# A helical minibinder against the bacterial UPF0434 protein DCZ38_04230

The target is UPF0434 protein DCZ38_04230: MLLNPKILDVIACPICKGKLHYDKQGQVLICKFHKLSFPIKNGVPIMQIQQAKSLFINSTNLVEKH

The starting binder has 79 residues: SSGEASEEEARILSQAFIDLVPIFISILEKGPGDPELRRIAAENARNIARVALKNPKKYRLTDSHVRLFERVIRIAESN

The two are predicted to dock like this:
């Protein structure tokens, strides 16, 4: 693993600077305020807004898309 | 077609490295009183710098990015 996950506690949402929640199973950092998930790729958090996914939009599609 | 996807992924990762390194340097230079967090920040910054510097053409690093990563390694080792 390239990054120790304890460092994720100091990475803030690029929009609101709020605390992010690490979803280890999903390999994402979640901003609950904006309902966005930022992907973690090869242990590296991708903090680019254009790479984030909306949690609301995908709720009905998550069952089929993996 | 998806032939450009691997080059796009390398550019996304390169930008991710560039975004993360200043965060880790800030922890090391401003130093809260938490030695575990400082040790983790140094380790993570060194690992990212090592990966980036092994393939600078792949990650499209500028000379200033190379100098940044080299400074990160020196900061992590001199503590």
């Amino acid at each position: 693993m390239l990054l120790n996950p304890k460092i994720l506690d100091v990475i803030a949402c690029p929009i609101c600077k709020g605390k992010l929640h690490y979803d280890k199973q999903g390999q994402v950092l979640i901003c609950k305020f904006h309902k966005l998930s930022f992907p973690i790729k090869n242990g590296v958090p991708i903090m680019q807004i254009q790479q984030a996914k909306s949690l609301f939009i995908n709720s009905t599609n998550l069952v089929e898309k993996h | 077609s998806s032939g450009e996807a691997s080059e796009e992924e390398a550019r996304i990762l390169s930008q991710a490295f560039i975004d993360l390194v200043p965060i880790f340097i800030s922890i090391l230079e401003k130093g809260p009183g938490d030695p575990e967090l400082r040790r983790i920040a140094a380790e993570n910054a060194r690992n990212i710098a090592r990966v980036a510097l092994k393939n600078p053409k792949k990650y499209r690093l500028t000379d200033s990015h190379v100098r940044l990563f080299e400074r990160v390694i020196r900061i992590a080792e001199s503590n």

The site combines target helix residues, including K6, I7, V10 and Q51, with loops at the amino terminus and around N42 to Q48. Initially, the binder's first helix lays I12, A16, F17 and L20 along target V44 to I46, with F24 and I27 reaching target I7 and V10, respectively. Its second helix hydrogen-bonds to the target backbone through N44 and N47. All structures and binding effects here are computed estimates that only experiment could confirm.

Each round edits the incumbent, the best design so far, and is compared with it. Residues belong to the binder unless marked as the target's.

## Round 1: Q15→N and N47→D

Q15→N with N47→D is predicted to bind far worse, and the starting design stays. Q15 rests against target Q48, and N47 hydrogen-bonds to the backbone of target L2. The variant has no reliable pose. Aspartate cannot donate a side-chain hydrogen bond as asparagine does, which may contribute.

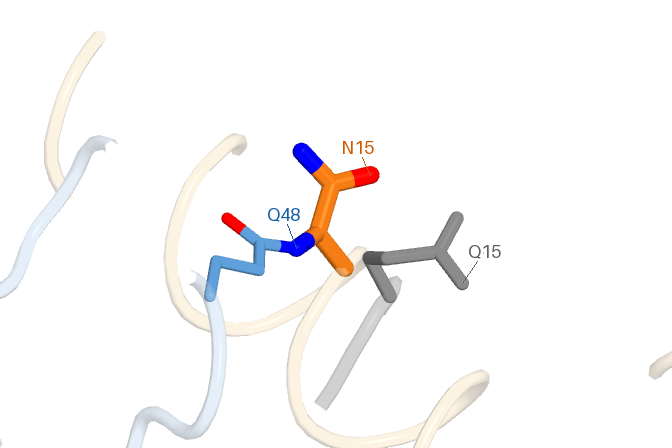
Q15→N beside target Q48, with the old side chain gray, the new one orange and target residues blue. The close-ups each come from a single predicted structure, whose polar contacts are dashed; a bond that most other predictions lack is treated as absent in the text.

## Round 2: I12→E, L13→I and A41→L

The combination of I12→E, L13→I and A41→L is computed to be strongly unfavorable and is dropped. I12 packs against target I46 and Q51, and its backbone bonds to target Q48, whereas L13 and A41 only graze the target. No dependable complex emerges, perhaps because glutamate brings a charge against nonpolar target I46.

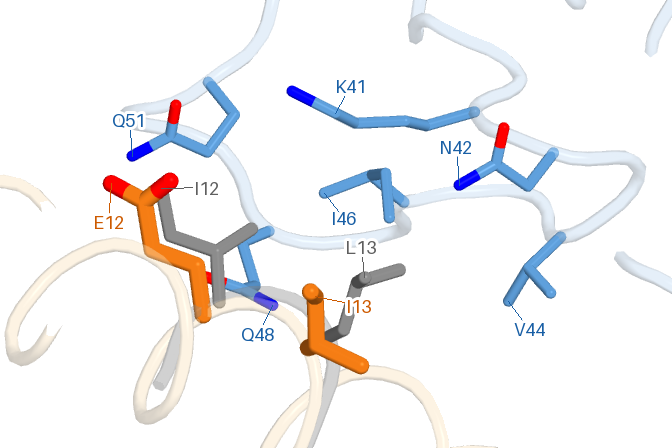
I12→E and L13→I near target V44, I46, Q48 and Q51, with the variant laid onto the earlier pose.

## Round 3: F24→Y, I40→A and V51→Q

With F24→Y, I40→A and V51→Q, the design is predicted to bind far better and becomes the incumbent. In helix 1, Y24 keeps the ring's contact with target I7 but leaves target L3. In helix 2, A40 still meets target N4 and K6 but gives up target I7. V51 only brushes target L2, while the longer, polar Q51 hydrogen-bonds to the backbone of target N42.

Nearby, loop residue D34 takes over the salt bridge to target K6 from E36, despite lying near the like charge of target D9. L37 loses target V10, and N44 no longer packs against target L3. A smaller side chain and a new polar anchor may let helix 2 settle more comfortably, though no edit can be credited alone.

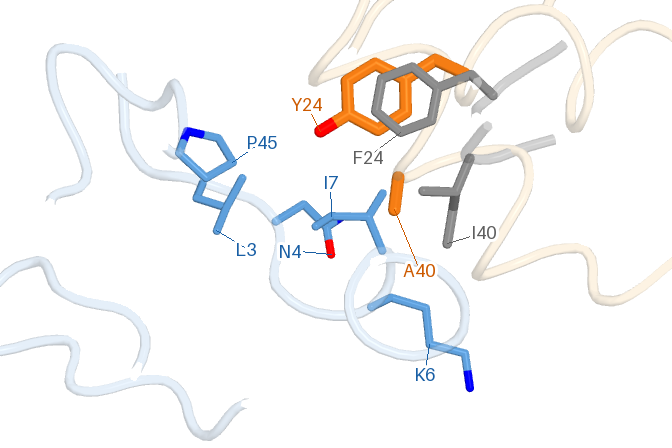
I40→A and F24→Y among target L3, N4, K6, I7 and P45.

## Round 4: S14→A and I18→L

S14→A and I18→L together are computed to be favorable, and both are carried forward. Neither helix 1 position holds a steady target contact before or after, so contacts do not explain the gain. Alanine and leucine favor helices more than serine and isoleucine do, which might steady the fold.

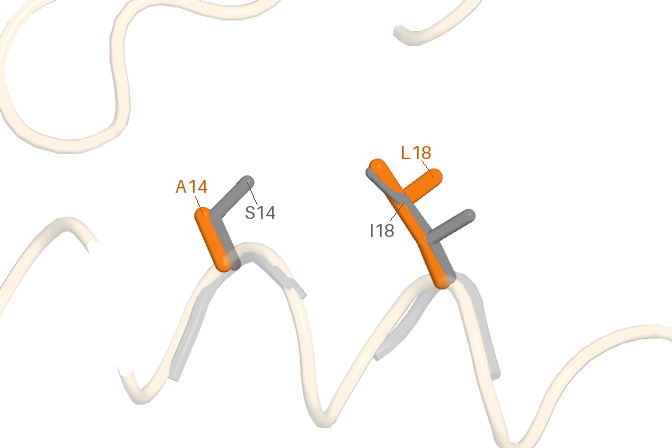
S14→A and I18→L, with no target residue close enough to draw.

## Round 5: F17→L and L37→P

Pairing F17→L with L37→P gives a design predicted to bind much worse, so the incumbent stands. F17 covers target V44, and L37 now lies against target K6 and I7. The variant cannot be placed with confidence. Leucine offers less surface than the ring, and proline could distort helix 2.

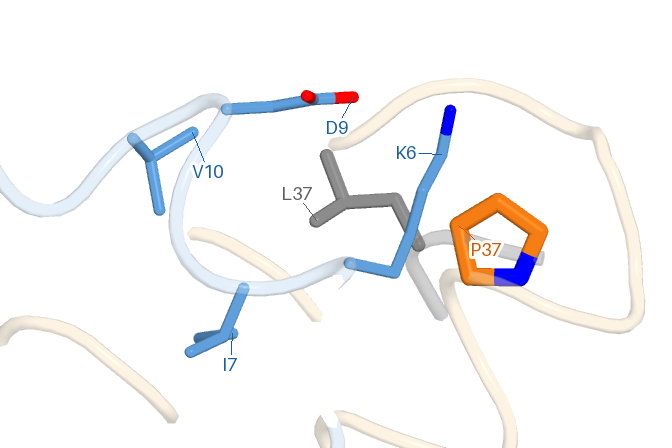
L37→P near target K6, I7, D9 and V10, with the variant laid onto the earlier pose.

## Round 6: I12→A, Y24→H and L37→I

I12→A, Y24→H and L37→I are computed to be highly unfavorable as a set and are discarded. The pose becomes uncertain. Alanine would cover less of target I46, histidine is a more polar neighbor than tyrosine for target I7 and I11, and isoleucine changes the shape facing target K6 and I7. Any of these could matter.

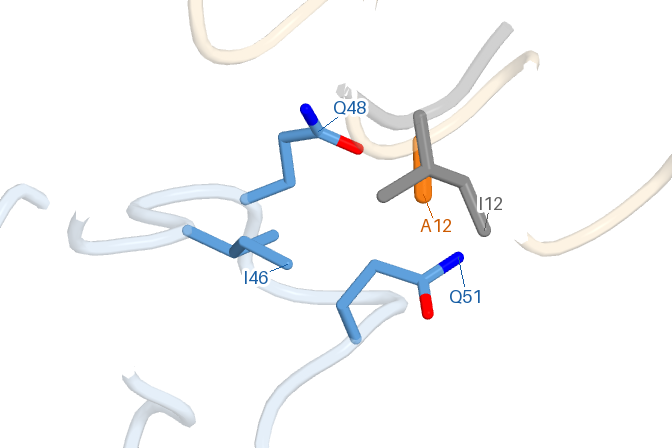
I12→A beside target I46, Q48 and Q51.

## Round 7: I12→Y, L20→N and A40→I

The variant carrying I12→Y, L20→N and A40→I is predicted to bind far worse and is set aside. It lacks a credible pose. Tyrosine may crowd target I46 and Q51, while asparagine replaces the nonpolar leucine lying on target P45. Isoleucine restores bulk beside target N4 and K6, but the accompanying edits obscure its effect.

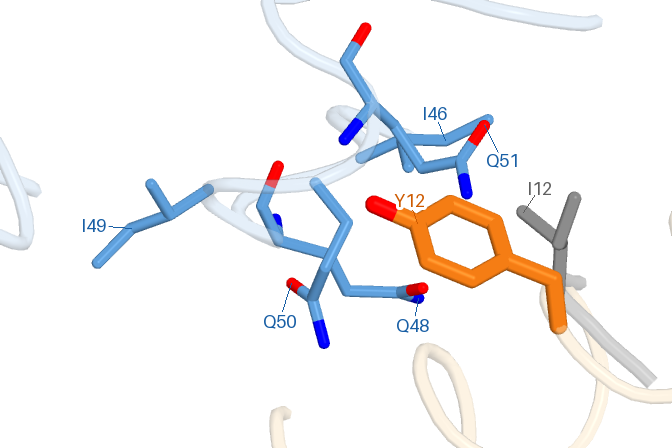
I12→Y near target I46, Q48 and Q51, with the variant laid onto the earlier pose.

## Round 8: S2→P and R46→L

S2→P with R46→L is predicted to bind better, making this the new incumbent. Neither position steadily touches the target in either form, and L37 even loses its contact with target I7. The cause may lie within the binder: proline is often comfortable at the start of a helix, and leucine could support the packing of helix 2.

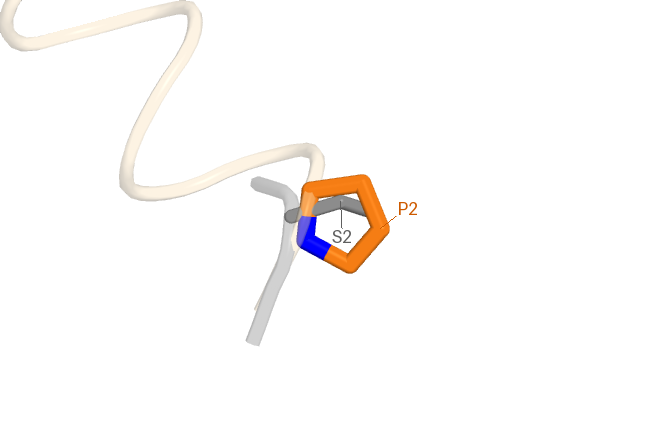
S2→P, with no target residue close enough to draw.

## Round 9: F17→I and L20→A

The effect of F17→I and L20→A is computed to be strongly unfavorable, and neither is kept. I17 still meets target V44, but A20 no longer reaches target P45. L37 regains target I7 without rescuing the design. Thinner hydrophobic cover over the target loop is a plausible cause.

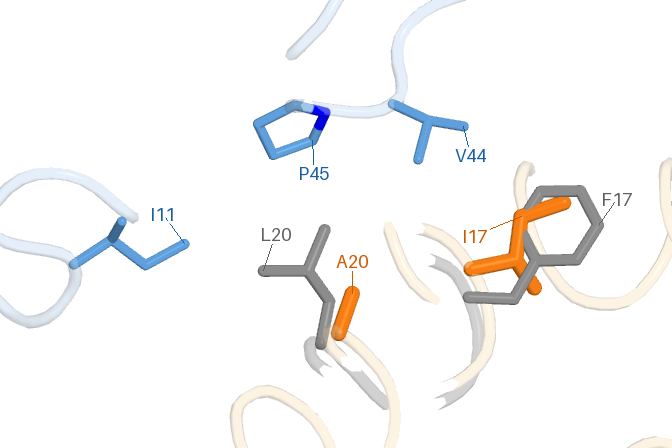
F17→I and L20→A facing target I11, V44 and P45.

## Round 10: A41→P and E43→Y

Introducing A41→P and E43→Y is predicted to make binding much worse, leaving the incumbent in place. A41 skims target I7, while E43 lies against target M1 and hydrogen-bonds to target N4. No trustworthy pose remains. Proline may break helix 2, and tyrosine removes the carboxylate facing target N4.

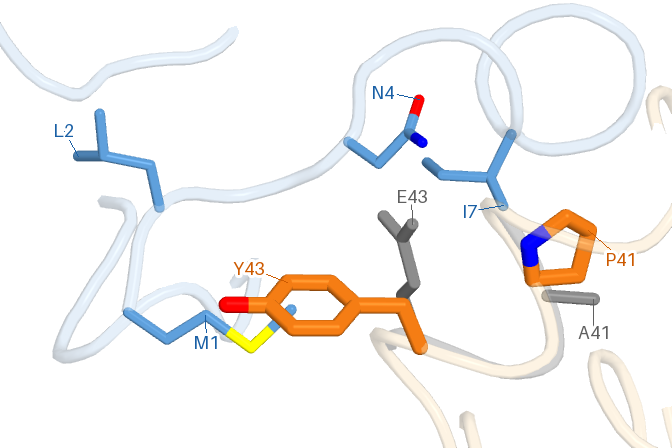
E43→Y and A41→P near target M1, L2, N4 and I7, with the variant laid onto the earlier pose.

## Round 11: Y24→F and F69→Y

Y24→F with F69→Y is computed to be about neutral, so the incumbent is retained. F24 keeps target I7 and adds target I11, while position 69, in helix 3, has no steady target contact either way. I23 and L37 pick up target V10, and Q51 adds a bond to target N42, but N44 loses its bond to the backbone of target N4. The tyrosine hydroxyl at 24 appears dispensable.

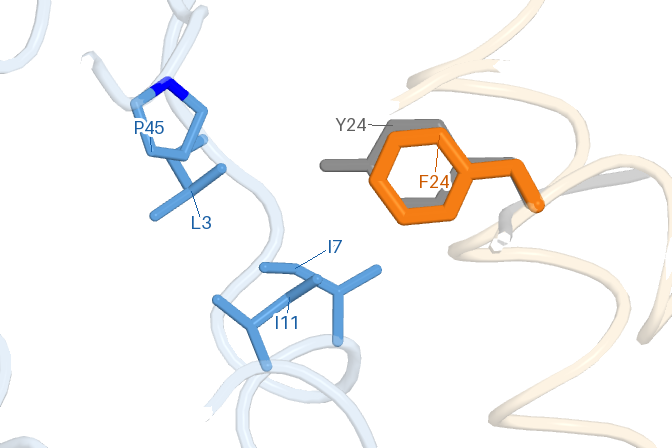
Y24→F among target L3, I7, I11 and P45.

## Round 12: Y24→F and A41→L

When Y24→F is joined by A41→L, the design is predicted to bind far worse and is not adopted. F24 stays on target I7, which L41 now packs against more fully than alanine does. I23 gains target V10, but E43 loses its hydrogen bond to target N4. Since F24 is tolerated in round 11, leucine is the likelier cause, perhaps by crowding helix 2 out of position.

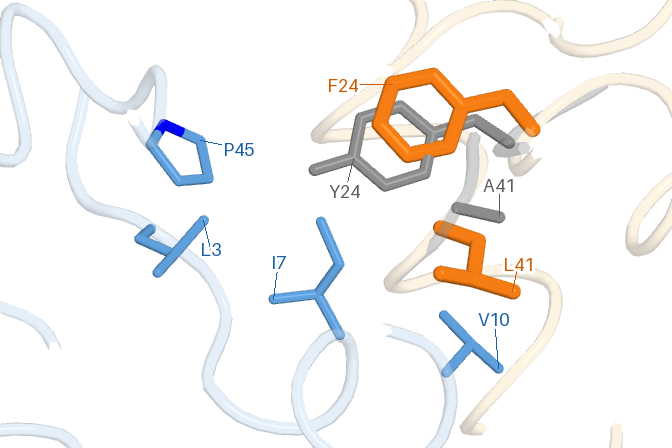
Y24→F and A41→L near target L3, I7, V10 and P45.

## Round 13: I27→R and D34→N

I27→R and D34→N are jointly computed to be very unfavorable, and the incumbent holds. Position 27 only grazes target V10 in either form, and I23 gains contact there. Neutral N34 escapes the like charge of target D9 but forfeits the salt bridge to target K6, suggesting that the attraction may outweigh the repulsion. Arginine could carry a cost of its own.

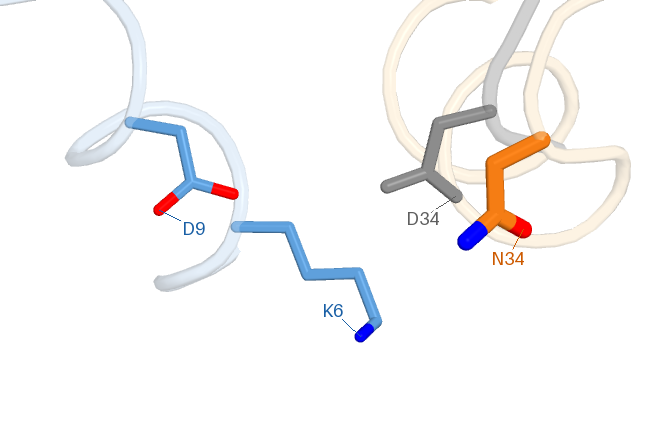
D34→N near target K6 and D9.

## Round 14: L20→G and L37→A

A design with L20→G and L37→A is predicted to bind much worse and goes no further. G20 leaves target P45, and A37 retains only a glancing contact with target K6. A40 gains target I7, while N44 loses its bond to the backbone of target N4. Both edits remove nonpolar surface, and glycine may also loosen helix 1.

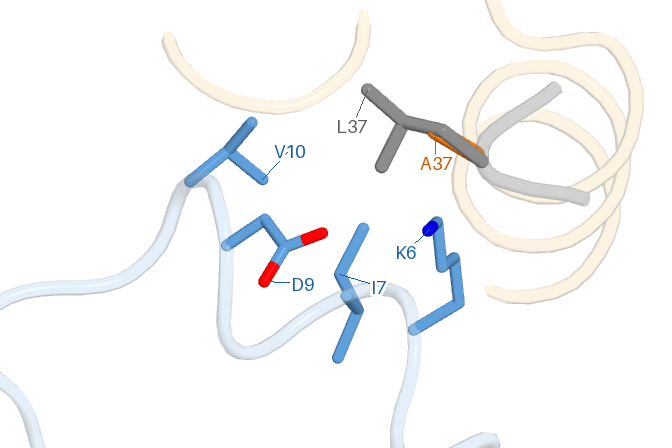
L37→A near target K6, I7, D9 and V10.

## Round 15: D34→T and L37→Y

D34→T plus L37→Y is computed to be strongly unfavorable and is passed over. The binder takes a different pose: T34 has no steady target partner, and Y37 lies against target P14 and I49. The original residues both engage target K6, so they may help fix the binder's orientation.

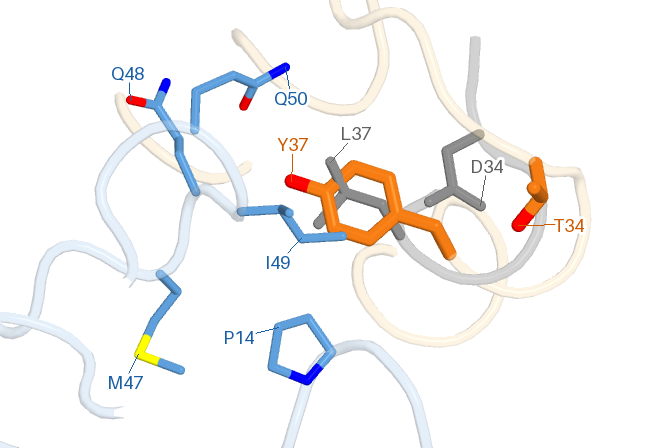
L37→Y and D34→T with target P14, M47, Q48, I49 and Q50, and the old binder laid onto the new pose.

## Round 16: L13→M and Q15→D

With L13→M and Q15→D, predicted binding is essentially unchanged, and the incumbent stays. Flexible M13 packs against target K41, V44 and I46, where leucine only skims target K41 and I46. The shorter D15 nearly lets go of target Q48. These effects may cancel, or both may be small.

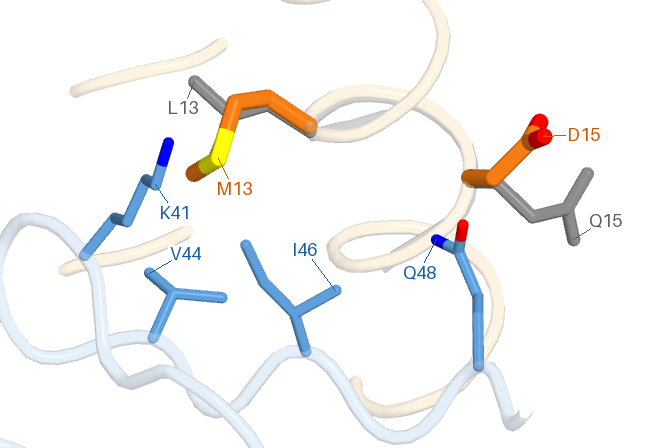
L13→M and Q15→D beside target K41, V44, I46 and Q48.

## Round 17: F17→K and D34→Y

The pair F17→K and D34→Y is predicted to bind far worse and is not taken up. Its placement is unreliable. Lysine would bring a charge to nonpolar target V44, and tyrosine cannot form a salt bridge with target K6.

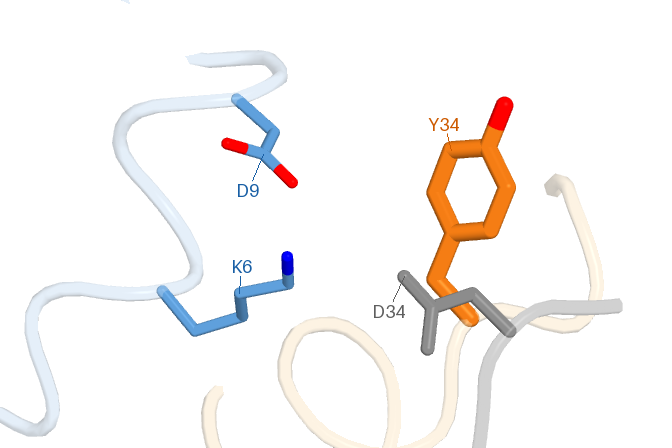
D34→Y near target K6 and D9, with the variant laid onto the earlier pose.

## The resulting design

The best design overall comes from round 8: SPGEASEEEARILAQAFLDLVPIYISILEKGPGDPELRRAAAENALNIARQALKNPKKYRLTDSHVRLFERVIRIAESN

It carries S2→P, S14→A, I18→L, F24→Y, I40→A, R46→L and V51→Q. Its interface is modelled with confidence, and it is predicted to bind far better than the starting design.

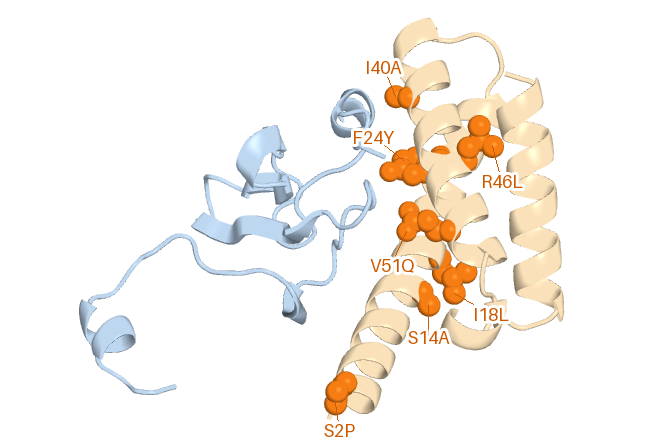
The whole final complex, with the target pale blue, the binder pale orange and side chains that differ from the start as orange spheres.

## What this target wants from a binder

The predictions favor a hydrophobic stripe along helix 1: I12 on target I46, F17 on target V44, L20 on target P45, I23 on target I11, and tyrosine or phenylalanine at 24 on target I7. E9 adds a salt bridge to target K41. Because edits come in groups, individual preferences remain inferences.

The favored design surrounds target K6 with acidic D34, supported by packing from E36 and L37. Helix 2 is small at 40 and 41, then presents polar side chains: E43 and N44 bond to target N4, and N47 and Q51 to the backbone of target N42. I48 adds cover over target V44. Away from the target, helix-compatible residues also appear helpful.

The predictions argue against shrinking the hydrophobic stripe or making it polar, removing the charge at 34, replacing L37, enlarging A41, or putting proline within helix 2.